A leucine on an exposed helix, with a proline one turn away, marks the site where this nanobody (VHH) is modelled against a dTTP/UTP pyrophosphatase from Acetobacteraceae. All structures and mutation effects described here are computed, and none has been measured. Numbering is sequential along each chain and follows no antibody scheme.

Target: MHHSSFLLENSDFPITLASASPRRLQLLEQIGINPEKIVHPRINETPQKKELPRQYVQRLAQEKLSAGRELSLESPMILAADTVAAAGRRILNKTKDVKIAEKQLRLLSGRRHRVYTAVILYNAKTQRISSRLVCTIVHFSRLTDKQLFSYLETDEWKDKAGSYAIQGYAASFIKSINGSYSNVVGLPLFETAQLIRGQGLIP

Starting binder: QWQLVESGGGLVQAGGSLRLSCTASGFTVSDFFMGWYRQTAGNEREWVAFITRSGKTLYADSVKGRFTISRDNAKNTVYLQMNSLKPEDTAVYYCAAWNFLEGLESWGQGTPVTVSS

Round 1 tests L58F in CDR2, and the predicted call is better. The binder's leucine lies against target Leu25 and Ile38; phenylalanine keeps both and adds Lys37, while binder Thr52 comes to meet target Leu25. The broader ring probably covers more of the surface between helix and strand. L58F enters the working design.

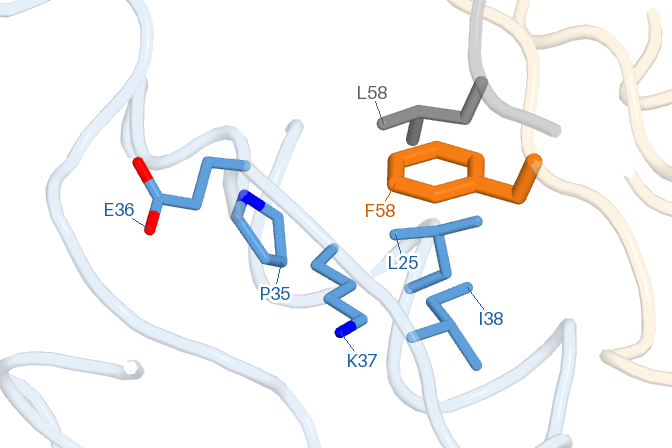
L58F beside target Leu25, Lys37 and Ile38, with the old side chain gray, the new one orange and target residues blue. Only one of the repeated predictions is pictured each time, with dashes for its possible hydrogen bonds; the text follows the consensus of the predictions, so the two can differ.

Judged against the working design, T52W in CDR2 confers diminished predicted binding. Threonine touches only target Leu25, and tryptophan also reaches Glu29, Asn34 and Pro35. However, binder Phe50 loses target Pro22 and binder Phe58 loses target Leu25, suggesting that the bulky indole displaces its neighbours. Thr52 stays.

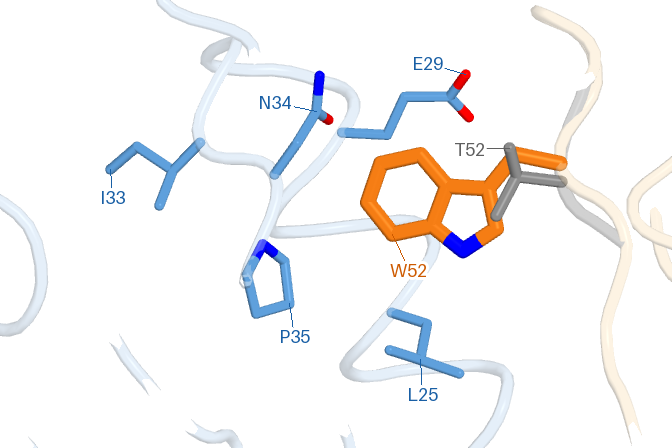
T52W with target Leu25, Glu29, Asn34 and Pro35.

Introduced into CDR3, W98Y gives a predicted affinity that is essentially conserved. Either ring rests on target Pro22, as aromatic faces often do on proline. Binder Glu46 gains a salt bridge to target Arg42, and binder Thr52 leaves target Leu25. The working design keeps Trp98.

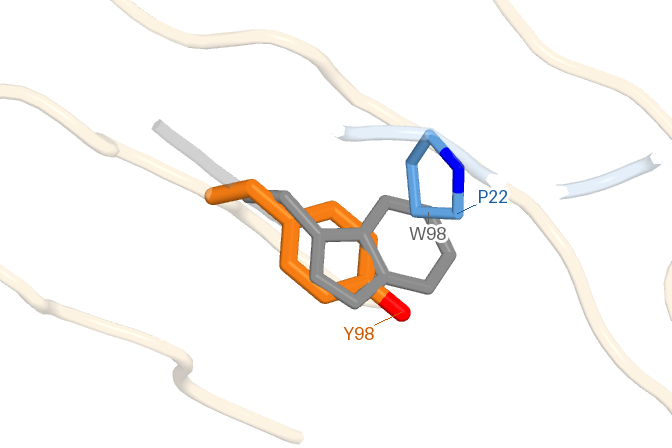
W98Y with target Pro22.

Under S54R in CDR2, computed affinity holds about steady. Serine only grazes target Glu29, whereas arginine lies against it, bonds to it through the binder backbone, and hydrogen-bonds to target Asn10 and the Leu8 backbone. The cost of ordering a long, solvated side chain may cancel these gains. Ser54 stays.

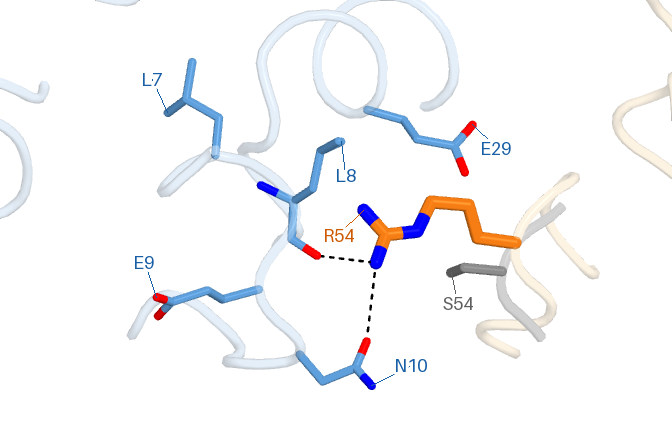
S54R with target Leu8, Asn10 and Glu29.

What K56I in CDR2 produces is weaker predicted binding. The lysine's salt bridge with target Asp12 gives way to simple contact with target Asn34. A hydrophobic side chain seems a poor substitute for a charge beside these polar loops, and Lys56 is retained.

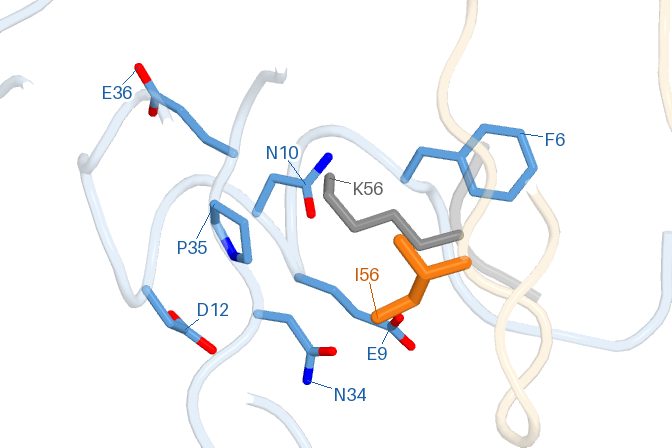
K56I with target Asp12 and Asn34.

Modelled engagement of the target by the F50G variant wanes sharply. This CDR2 phenylalanine covers target Ala20 and Pro22, and with glycine the binder cannot be placed reliably. Removing the ring plausibly hollows out the hydrophobic interface, though no dependable contacts are available to show it. Phe50 stays.

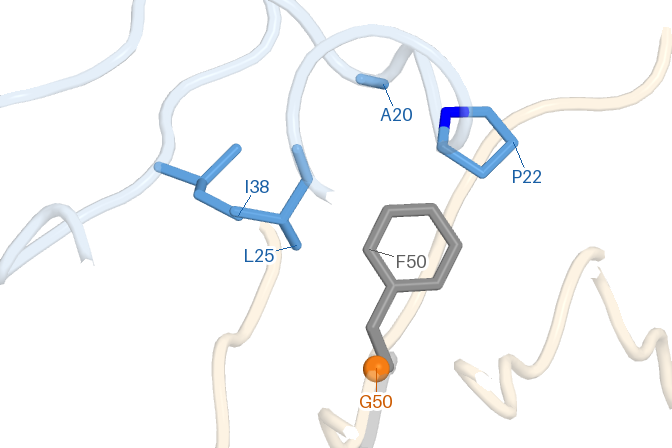
F50G with target Ala20, Pro22, Leu25 and Ile38.

Round 7 tests F100E in CDR3, and the predicted call is no real difference. Phenylalanine contacts target Pro22, Arg23 and Gln26, with backbone hydrogen bonds to Gln26 and Gln167. Glutamate gives up Pro22 but keeps the other partners, so this partly polar patch appears not to require a ring. The mutation is not carried forward.

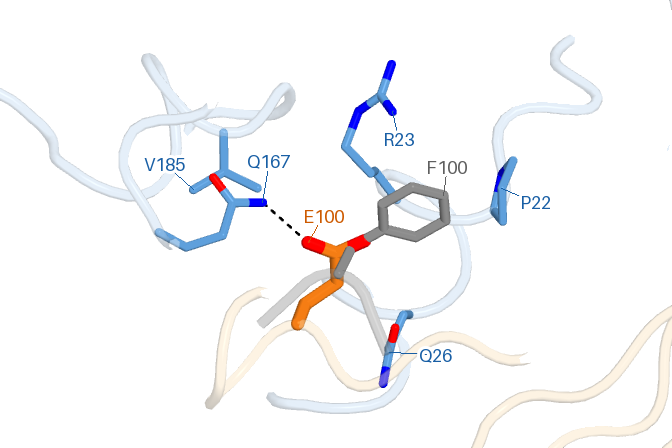
F100E with target Pro22, Arg23, Gln26 and Gln167.

Judged against the working design, F33L in CDR1 confers greatly improved predicted binding. Phenylalanine spans target Leu25, Gln26 and Glu29, and leucine trades the charged Glu29 for the nonpolar Pro22. Binder Trp98 gains a backbone hydrogen bond to target Gln26, binder Phe50 reaches target Ile38, and binder Glu46 pairs with target Arg42, although binder Thr52 leaves target Leu25. The smaller side chain may let the helix seat more closely. F33L joins L58F in the working design.

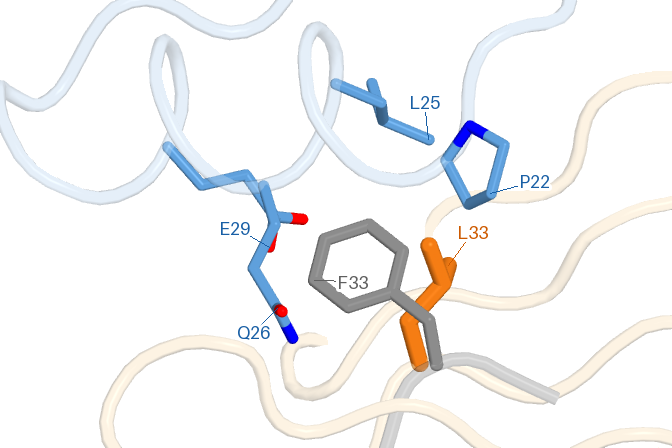
F33L with target Pro22, Leu25, Gln26 and Glu29.

Introduced into this binder, F58Q gives a predicted affinity that is compromised. The ring now lies across target Leu25, Pro35, Lys37 and Ile38. Glutamine keeps Lys37 and Ile38 and hydrogen-bonds to the Pro35 and Ile38 backbones, but loses Leu25. The polar bonds apparently fail to repay the lost nonpolar coverage, and binder Phe58 stays.

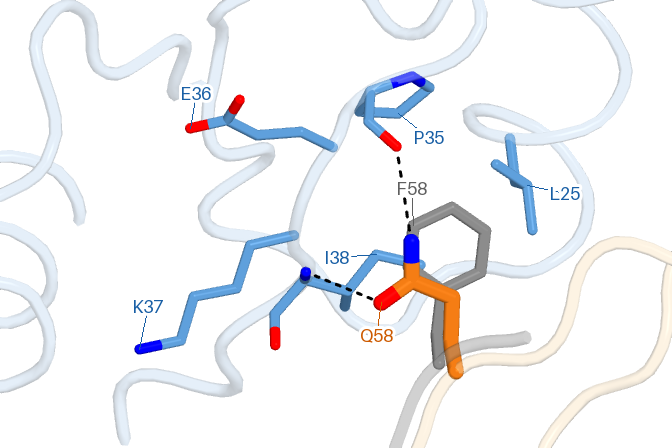
F58Q with target Leu25, Pro35, Lys37 and Ile38.

Under S54K, expected affinity holds roughly steady. Serine has no lasting contact in this design, and lysine reaches target Glu9 without forming a salt bridge. The position probably remains largely in solvent, and the working design is unchanged.

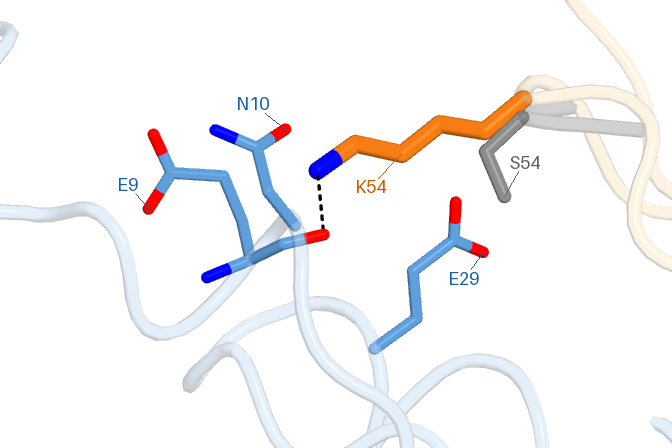
S54K with target Glu9, Asn10 and Glu29.

What F58I produces is much weaker predicted binding. Isoleucine holds target Leu25 and Ile38 but misses Pro35 and Lys37, and the salt bridge from binder Glu46 to target Arg42 disappears. A short, branched side chain seems unable to span the surface that the flat ring covers. Phe58 is kept.

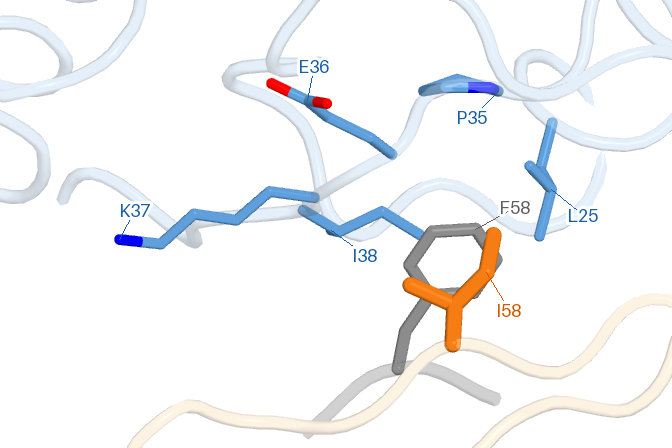
F58I with target Leu25, Pro35, Lys37 and Ile38.

Modelled engagement by the W98F variant persists about unchanged. Like tryptophan, phenylalanine sits on target Pro22 and makes a backbone hydrogen bond to target Gln26, so a single ring appears sufficient. Trp98 remains in the working design.

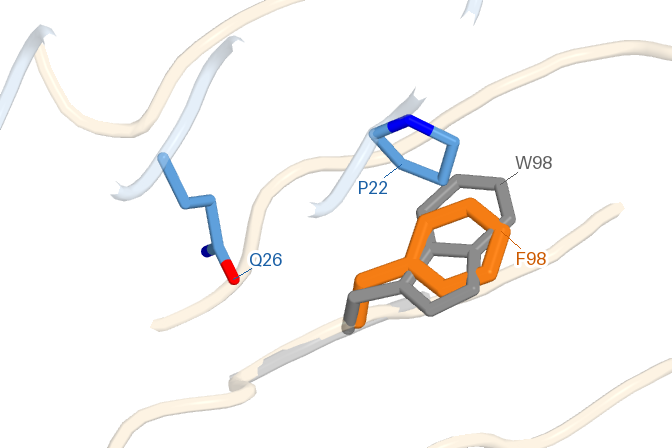
W98F with target Pro22 and Gln26.

Round 13 tests S54G, and the predicted call is no appreciable difference. Serine has no stable partner to lose, and glycine merely brushes target Glu29. Binder Phe100 drops its backbone hydrogen bond to target Gln167 at no evident cost. Ser54 stays.

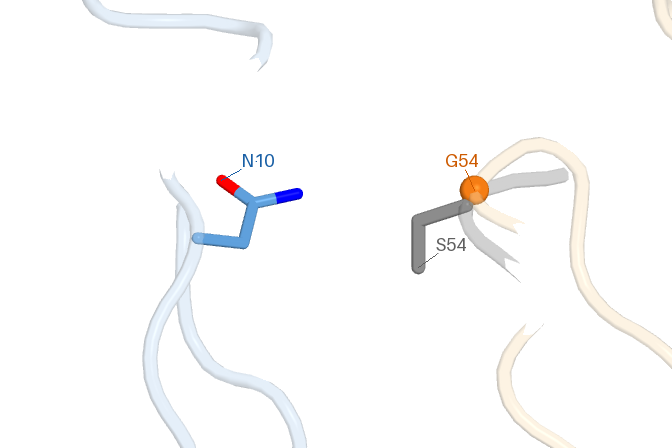
S54G with target Asn10.

Judged against the working design, F50Y confers improved predicted binding. Phenylalanine touches target Ala20, Pro22, Leu25 and Ile38, while tyrosine keeps only Leu25 and Ile38, so local contacts do not explain the gain. It may come from a small shift of the whole binder, whose Asp61 forms a salt bridge with target Lys37, Gly103 a backbone hydrogen bond to target Lys160, and Leu104 a contact with target Glu156. Other contacts lapse, including the bridge to target Arg42. F50Y is carried forward.

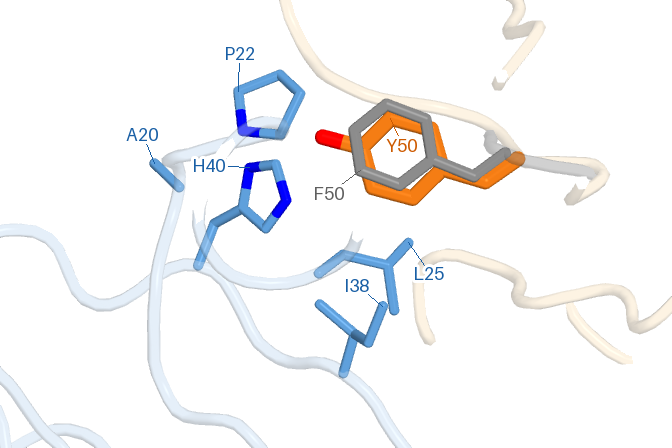
F50Y with target Ala20, Pro22, Leu25 and Ile38.

Introduced into CDR2, R53F gives a computed affinity that is compromised. Arginine forms a salt bridge with target Glu29, whereas phenylalanine can only lean on it. The lost charge pairing likely outweighs the new contacts of binder Thr52 with target Leu25 and Glu29. Arg53 stays in the binder.

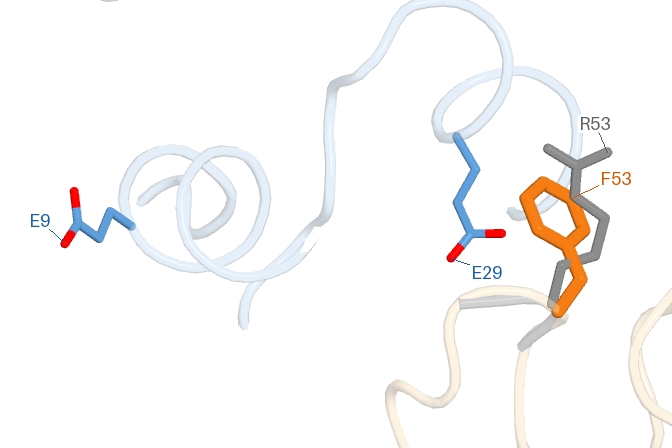
R53F with target Glu9 and Glu29.

Under Y50V, predicted affinity goes down steeply. Tyrosine bears on target Leu25 and Ile38, but valine scarcely reaches Leu25, and binder Gly103 loses its bond to target Lys160. As with glycine, the side chain seems too small to fill the space. Tyr50 is retained.

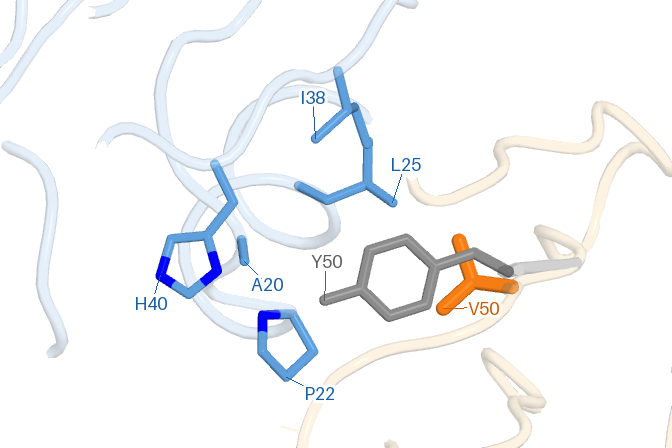
Y50V with target Leu25 and Ile38.

What W98S produces is far weaker predicted binding. Serine preserves the backbone hydrogen bond to target Gln26 but loses target Pro22, and the rest of CDR3 lets go of target Leu27, Glu156 and Lys160 while gaining contacts with Arg23 and Gln26. Since tyrosine and phenylalanine are tolerated, the missing ring is the likely cause. Trp98 stays.

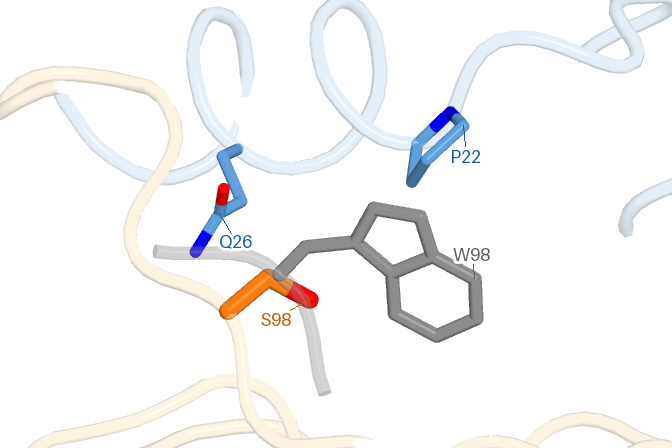
W98S with target Pro22 and Gln26.

The best design of the series carries F33L, F50Y and L58F. Its interface is modelled with confidence, and its predicted binding is far better than that of the start.

Final binder: QWQLVESGGGLVQAGGSLRLSCTASGFTVSDFLMGWYRQTAGNEREWVAYITRSGKTFYADSVKGRFTISRDNAKNTVYLQMNSLKPEDTAVYYCAAWNFLEGLESWGQGTPVTVSS

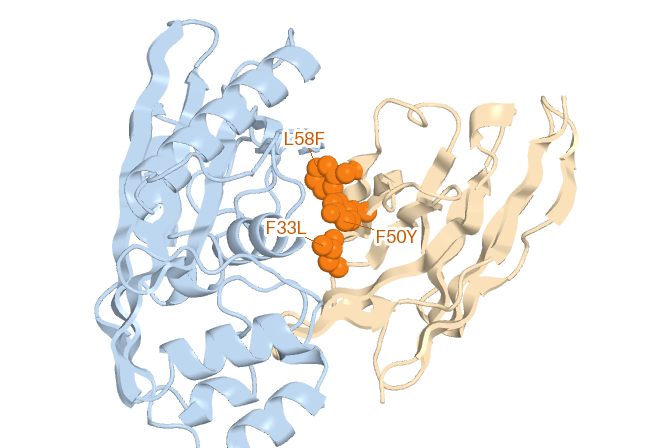
The final complex, with the target pale blue, the binder pale orange and the side chains changed by F33L, F50Y and L58F as orange spheres.

The predictions favor a binder that covers the target's nonpolar Pro22, Leu25 and Ile38 with closely fitted side chains. On the binder, that means aromatic rings at position 50 (tyrosine over phenylalanine), position 58 (phenylalanine) and position 98 (tryptophan, tyrosine or phenylalanine), with leucine preferred to phenylalanine at 33. Around this core, they favor positive charges at binder 53 and 56, opposite target Glu29 and Asp12. Binder position 54 is indifferent to the changes tried, and position 100 accepts glutamate. The changes to avoid are nonaromatic residues at 50, 58 or 98, tryptophan's bulk at 52, and hydrophobic replacements for the salt bridges at 53 and 56.